Mutating a minibinder against S-adenosylmethionine decarboxylase

The starting design is a 94-residue minibinder that lies against a helix and a neighbouring strand of S-adenosylmethionine decarboxylase, an enzyme of polyamine synthesis. All structures and binding outcomes here come from computer prediction, not from experiment.

Target sequence: MWKNLAPNLLRQRLIIEGTTKEIVGIEQIKAYLLELAKISEMEVLENPVAYTAHDMGFGGWIHWKSSGAHFYSYPANPPLFTVDTYTCKPFSIKKVVEFTKKYFNAIKIVWKEVKV

Starting binder: GEEKKYDYLDASDAIQAGFEKYEKAAPKDKNGYMTEPEDILLDFVLSLVEDAQKLARAKPDGTITESELQSIIDSYAEAHAEQWEILQEPVRNQ

Predicted complex (target, then binder):
Amino acid sequence: MWKNLAPNLLRQRLIIEGTTKEIVGIEQIKAYLLELAKISEMEVLENPVAYTAHDMGFGGWIHWKSSGAHFYSYPANPPLFTVDTYTCKPFSIKKVVEFTKKYFNAIKIVWKEVKV
Amino acid sequence: GEEKKYDYLDASDAIQAGFEKYEKAAPKDKNGYMTEPEDILLDFVLSLVEDAQKLARAKPDGTITESELQSIIDSYAEAHAEQWEILQEPVRNQ
Repeated sequence: MWKNLAPNLLRQRLIIEGTTKEIVGIEQIKAYLLELAKISEMEVLENPVAYTAHDMGFGGWIHWKSSGAHFYSYPANPPLFTVDTYTCKPFSIKKVVEFTKKYFNAIKIVWKEVKV
Repeated sequence: GEEKKYDYLDASDAIQAGFEKYEKAAPKDKNGYMTEPEDILLDFVLSLVEDAQKLARAKPDGTITESELQSIIDSYAEAHAEQWEILQEPVRNQ
């Protein structure tokens, strides 16, 4: 049974997905994850990691001081990206979604927050 | 009785659910890009969610009432009447 084990601790989770004309590649993932830190006002501690998953596309992640993001780029038709964020500090959903749409020139973009 | 209350996630979910009909009614682009009503809808929903979440986070109990949520929607629609009309037209034409 789910229950909130720490009701006074903020945990904000956001999933963003979008479709693009071209598949999102390794260098775009790394640059995006660094810029996402600025937009969400998170402190970068380590460089982002990104790699090829061969026929399954590309993946990457970054861990920020109080947060992090995991990214996957699927070779779907149209190509699809997904990014999951986890934070212990509030951030603007509007800023992050608008930035993500613009950064990748997304054809469609959707988002969902996860309740904890 | 108590009026229904929305924490910041409940408010976001309620706004998105309440605006789903405008997404469904929006004309589709053959090239895969979002149509003008879809772009306006996205901006509208994101702005409402931001305002509702800011208000909820400022409250001592972290929630807003249904009346407060509706007031946020109504005020935004009034302030952005041209964009609001663009969203309404496809629904009226179904």

The binder's first helix runs along the target's C-terminal stretch, from W111 to K115. Its second helix faces W111 and the target helix bearing K94, V97 and K101, while a binder loop meets target I107 and K108. Several acidic binder residues pair with target lysines. Every mutation below is in the binder, and each design is compared with its parent sequence, the best one so far.

Design 1. D to E at position 10. In the first helix, D10 forms a salt bridge with target K115. Predicted binding is essentially unchanged, so the parent sequence stays. Glutamate keeps the bridge, which suggests the flexible lysine can accommodate either length of acid.

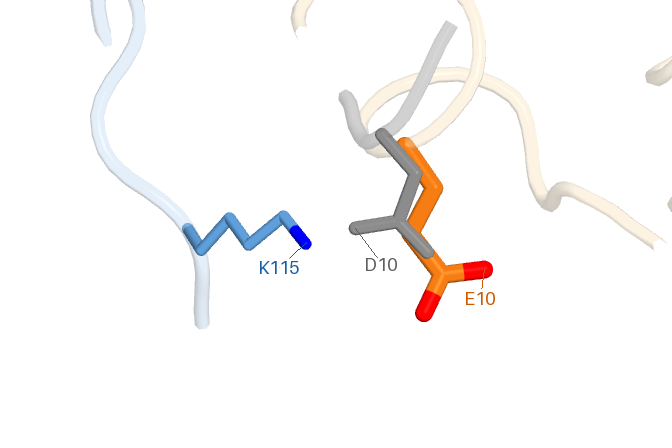
D to E at position 10 beside target K115, with the old side chain gray, the new one orange and the target's residues blue. In every panel, a dashed line is a polar contact in that particular model; the text follows the consensus of the predictions, so the two can differ.

Design 2. L to A at position 46. This leucine in the second helix rests against target K94, V97 and W111. The mutation is predicted to diminish binding sharply and is dropped. The binder can no longer be placed reliably, probably because a methyl group leaves that nonpolar patch unfilled.

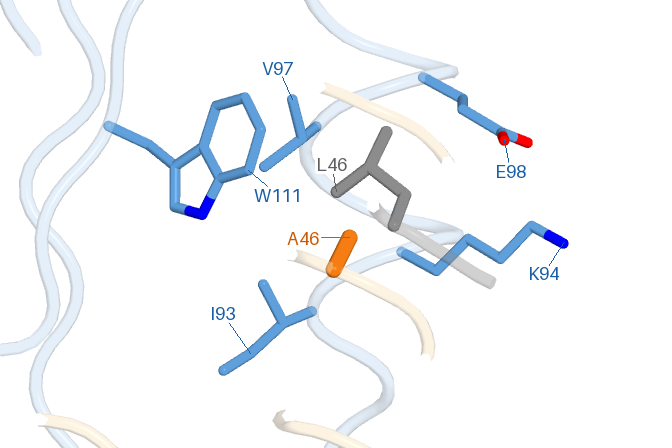
L to A at position 46, with target K94, V97 and W111.

Design 3. Q to R at position 16 and L to E at position 46. Q16 lies against target W111 from the first helix, and L46 meets it from the second. This is a far poorer predicted binder, with no dependable placement, and it is discarded. Charges beside a nonpolar surface may be costly, but this pair alone cannot assign the blame.

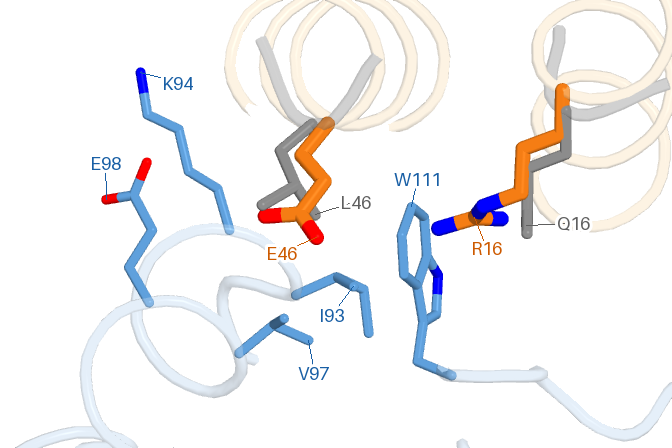
Q to R at position 16 and L to E at position 46, overlaid on the parent's pose near target V97 and W111.

Design 4. E to D at position 38. E38, in the second helix, pairs with target K108. The mutation makes little difference to predicted binding and is not kept. The shorter acid preserves the salt bridge, and binder M34 losing contact with K108 has no evident cost.

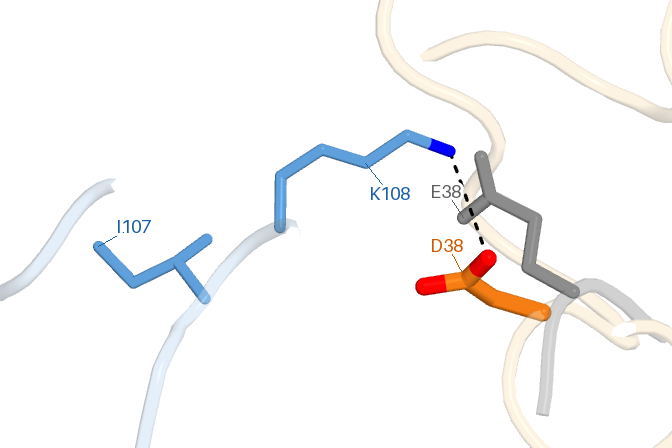
E to D at position 38, next to target I107 and K108.

Design 5. Y to F at position 8. The tyrosine, in the first helix, only grazes target R11, Q12 and E113. Predicted binding holds level, and the parent sequence stands. Phenylalanine settles against Q12, and binder D13 gains a salt bridge to target K112. The tyrosine hydroxyl appears to contribute little.

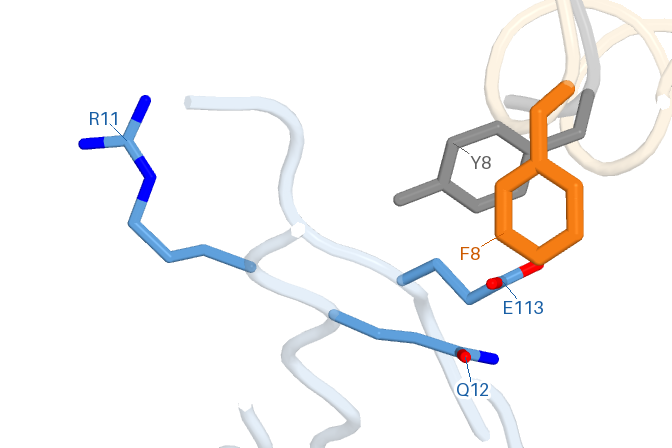
Y to F at position 8, with target R11, Q12 and E113.

Design 6. L to I at position 46 and E to L at position 50. L46 covers the patch around target V97, while E50 hydrogen-bonds to target S92 and leans on K94. Together the mutations are predicted to impair binding severely, and neither is kept. No trustworthy binding arrangement emerges. Isoleucine branches closer to the backbone and leucine cannot make E50's hydrogen bond, so either could be responsible.

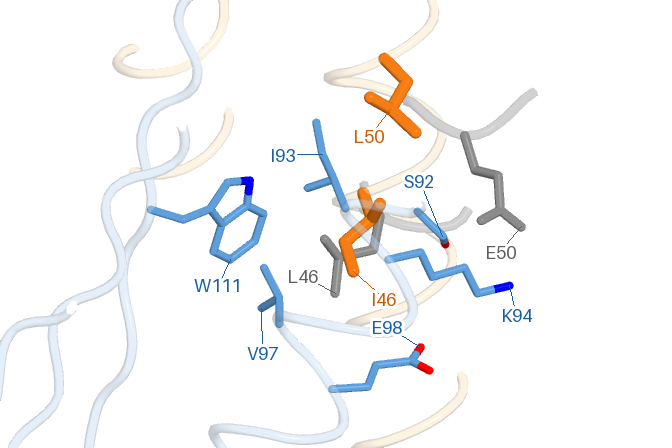
L to I at position 46 and E to L at position 50, near target S92, K94 and V97.

Design 7. Q to F at position 16 and L to V at position 46. Both original residues touch target W111. The result is a much poorer predicted binder and is set aside. Its position on the target is uncertain. Valine may be too short or phenylalanine too bulky, and their effects cannot be separated.

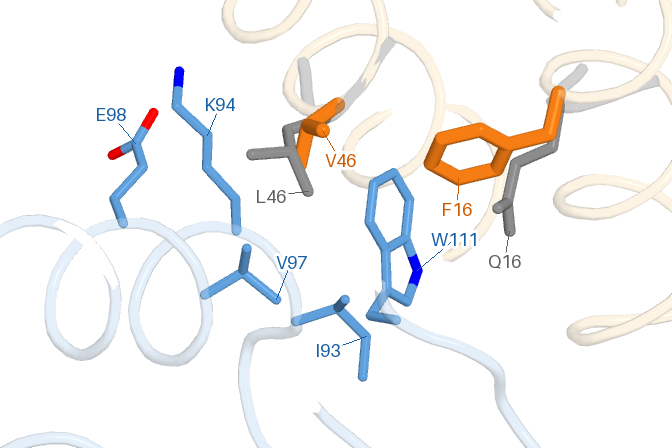
Q to F at position 16 and L to V at position 46, superimposed on the parent's pose near target V97 and W111.

Design 8. R to S at position 57. This second-helix arginine hydrogen-bonds to target Q12. Predicted binding is about the same, so arginine remains. Serine makes no lasting contact, while binder D43 gains a salt bridge to target K94. The arginine's bond may be dispensable, or the new bridge may offset its loss.

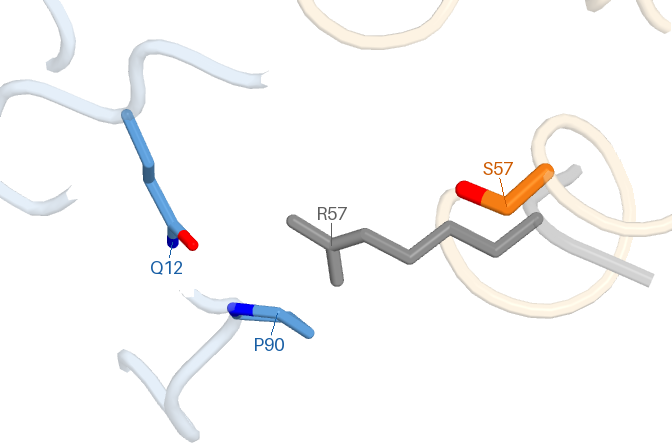
R to S at position 57, with target Q12 and P90.

Design 9. L to E at position 46, on its own. The leucine contacts target K94, V97 and W111. The mutation is predicted to diminish binding greatly and is rejected. Again there is no reliable placement, so this change suffices for a loss like that in design 3. Burying a carboxylate against valine and tryptophan, near target E98, probably costs more than K94 could repay.

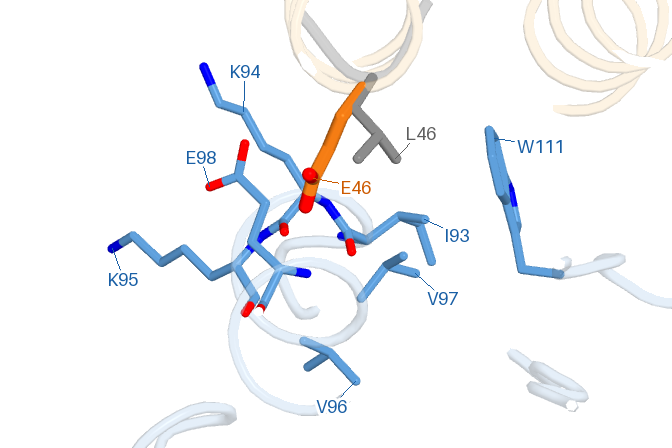
L to E at position 46, overlaid on the parent's pose with target K94, V97, E98 and W111.

Design 10. L to V at position 9 and Q to H at position 53. L9, in the first helix, touches target E113 and K115, and Q53, in the second, hydrogen-bonds to E113. The pair is predicted to boost binding substantially, and this becomes the parent sequence. Valine keeps the leucine's contacts and adds target V114. Histidine retains the hydrogen bond and lays its ring against target I93. Binder Y8 also settles onto E113, and D43 pairs with target K94. A closer fit around E113 is a plausible explanation, though neither mutation can be credited alone.

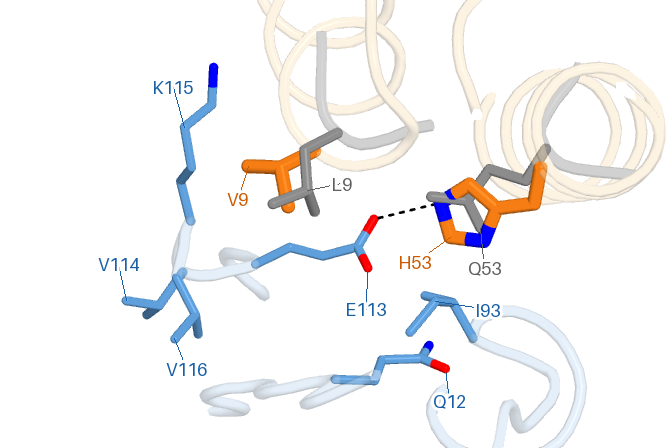
L to V at position 9 and Q to H at position 53, with target I93, E113, V114 and K115.

Design 11. V to Q at position 45. This second-helix valine sits against target W111. The design is a better predicted binder and takes over as the parent sequence. Glutamine only brushes W111, while binder V49 gains contact with target I93. The helix may seat a little differently, but the contacts do not clearly explain the gain.

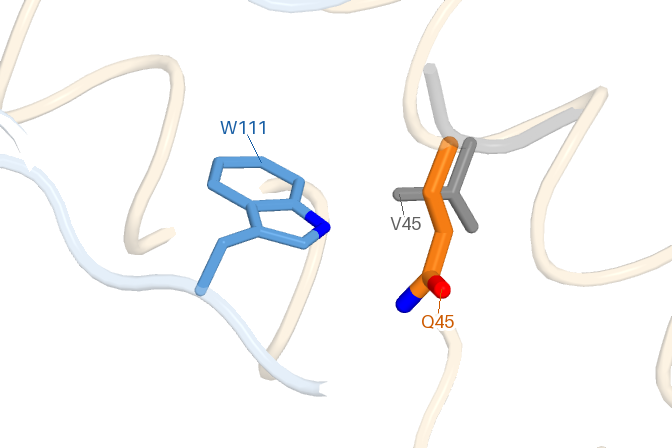
V to Q at position 45, beside target W111.

Design 12. D to Q at position 7. From the loop before the first helix, D7 makes a salt bridge to target K115. The mutation is predicted to impair binding and is not kept. Glutamine finds no steady partner, and binder S12 and V49 lose touch with target E113 and I93, respectively. The negative charge likely helps hold this end in place.

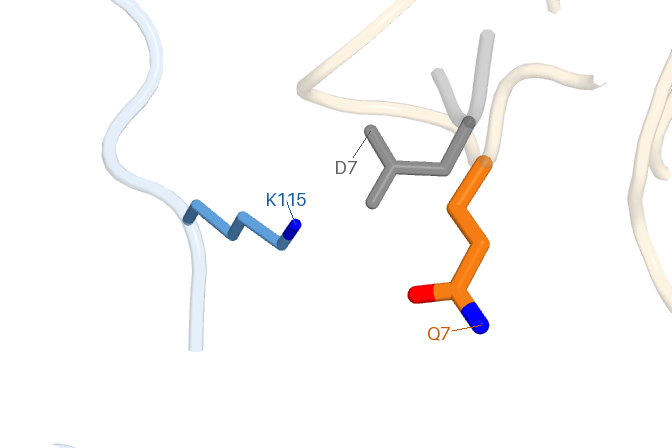
D to Q at position 7, beside target K115.

Design 13. D to N at position 10 and Y to L at position 33. D10 pairs with target K115, and Y33, in a loop, rests on target I107. This is a poorer predicted binder, so the parent sequence stays. Asparagine touches K115 without a salt bridge, and binder D43 loses its bridge to target K94. Leucine keeps the I107 contact and adds a backbone hydrogen bond with target K108. The missing charge would fit design 12, but losing the aromatic ring could also matter.

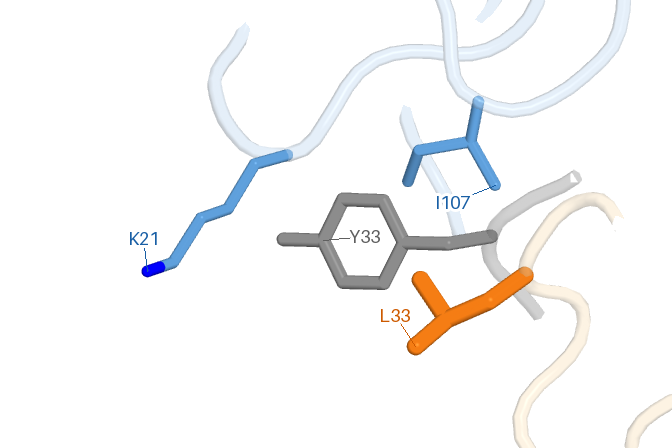
Y to L at position 33, with target K21 and I107.

Design 14. Q to M at position 16. The glutamine lies against target W111. Predicted binding hardly moves, and glutamine is retained. Methionine keeps that contact, although binder V9 loses target E113 and V114. A side chain of similar length seems able to stand in without the amide.

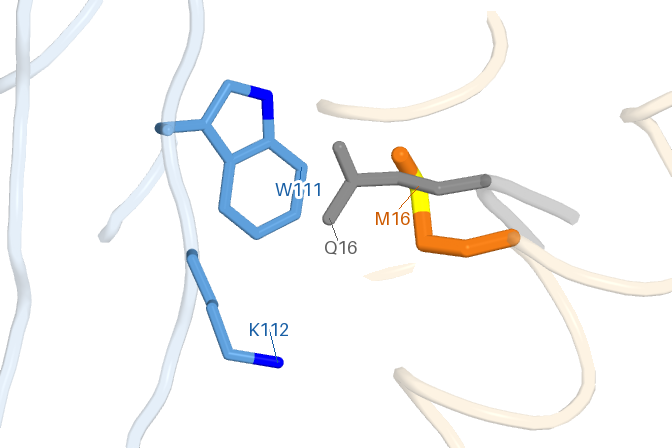
Q to M at position 16, with target W111 and K112.

Design 15. L to E at position 46, now in the current parent sequence. In the starting design this leucine covers target K94, V97 and W111. Once more the mutation is predicted to impair binding severely and is dropped. The binder has no convincing placement, so the gains elsewhere apparently cannot make up for a charge in this patch.

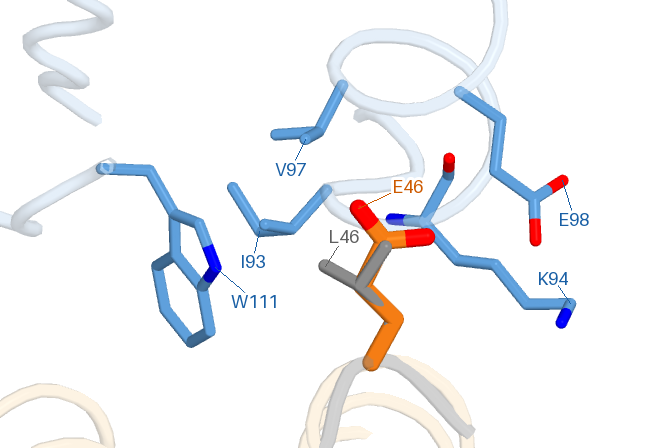
L to E at position 46, superimposed on the parent's pose near target K94, V97 and W111.

Design 16. Q to A at position 16, the residue that meets target W111 from the first helix. The mutation is predicted to diminish binding and is discarded. Alanine makes no steady target contact, and binder V9 and S12 lose target V114 and E113, respectively. Since methionine is tolerated, reaching the tryptophan probably matters more than polarity.

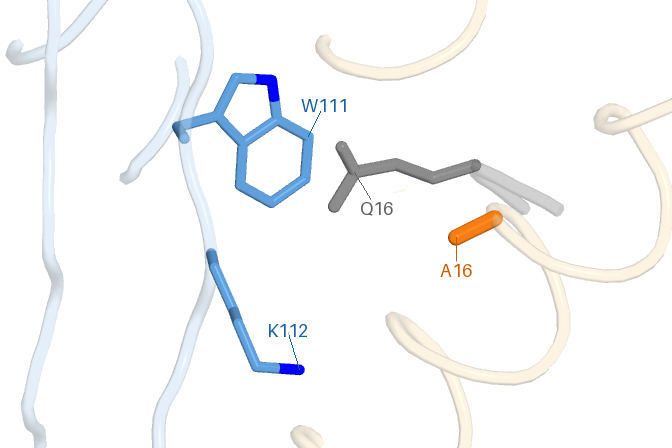
Q to A at position 16, with target W111 and K112.

Design 17. Y to H at position 8. In this parent sequence the tyrosine contacts target L10, Q12 and E113. The mutation is predicted to improve binding, and the design becomes the new parent sequence. Histidine stays against Q12 and hydrogen-bonds to E113, while binder S12 loses its packing against E113 and V49 leaves target I93. The likely advantage is a ring nitrogen able to bond to the glutamate, which the phenylalanine of design 5 lacks.

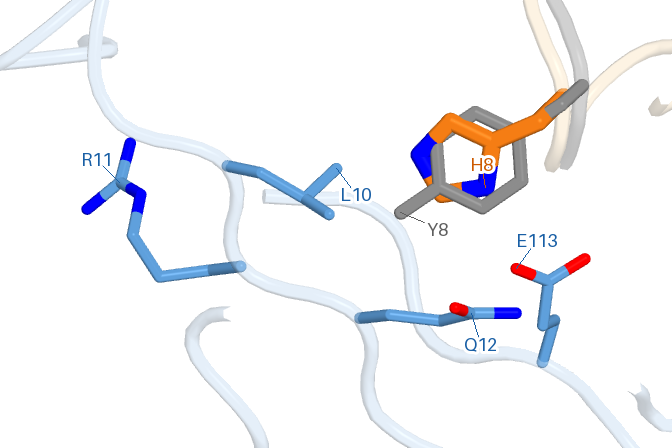
Y to H at position 8, with target L10, Q12 and E113.

Design 18. V to T at position 49. This second-helix valine rests on target W111. Predicted binding is comparable, and valine stays. Threonine has nearly the same shape and keeps the contact, so a small polar group seems acceptable.

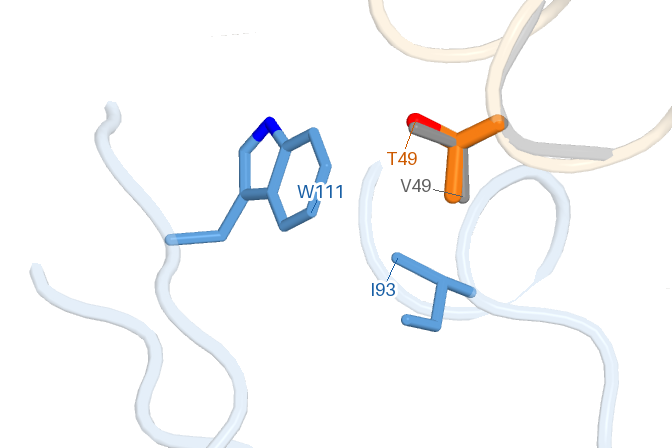
V to T at position 49, with target I93 and W111.

Design 19. V to E at position 49, again replacing the valine against target W111. This is a poorer predicted binder and is not adopted. Glutamate both touches and hydrogen-bonds to W111. Binder L42 and Q45 also gain contact with the ring, while S12 loses it. The contacts do not readily explain the loss, but partly burying a charge may cost more than the new bond returns.

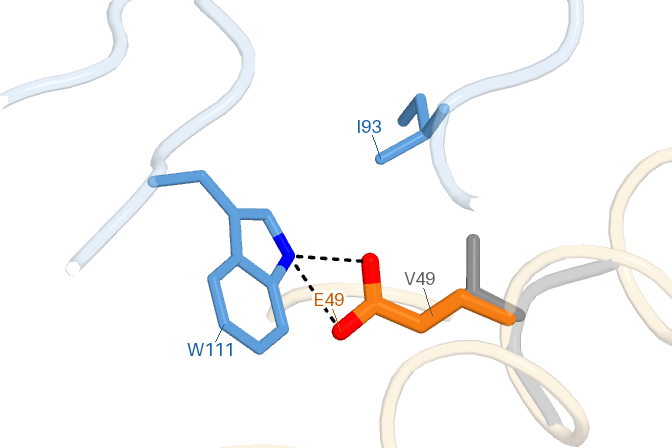
V to E at position 49, with target I93 and W111.

The best overall is design 17, a far better predicted binder than the starting design, with a confidently modelled interface. It carries Y to H at position 8, L to V at position 9, V to Q at position 45 and Q to H at position 53.

Best binder: GEEKKYDHVDASDAIQAGFEKYEKAAPKDKNGYMTEPEDILLDFQLSLVEDAHKLARAKPDGTITESELQSIIDSYAEAHAEQWEILQEPVRNQ

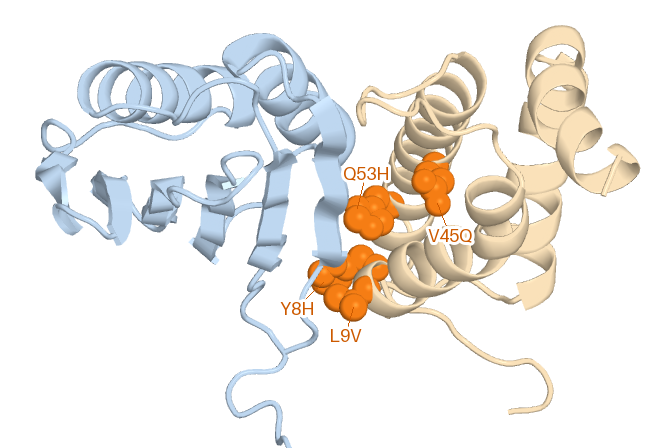
The whole final complex, with the target pale blue, the binder pale orange and the side chains that differ from the start as orange spheres.

The predictions favor a binder anchored by leucine at position 46, against target K94, V97 and W111. Alanine or glutamate there is predicted to be very damaging, as are the double mutants containing isoleucine or valine. Around target W111, they favor a side chain with some reach at position 16, such as glutamine or methionine, and a compact, uncharged one at 49. Glutamine is preferred to valine at 45, for unclear reasons.

Near target E113, the predictions favor hydrogen-bonding histidines at binder positions 8 and 53, with valine at 9, although 9 and 53 are only tested together. Target K115 is best met by an acid at position 7 and probably another at 10. Acid length seems to matter little at 10, or at 38 opposite target K108, and arginine at 57 appears optional. The changes to avoid are shrinking 46 or 16 to alanine, putting a negative charge at 46 or 49, and neutralizing the acids facing K115.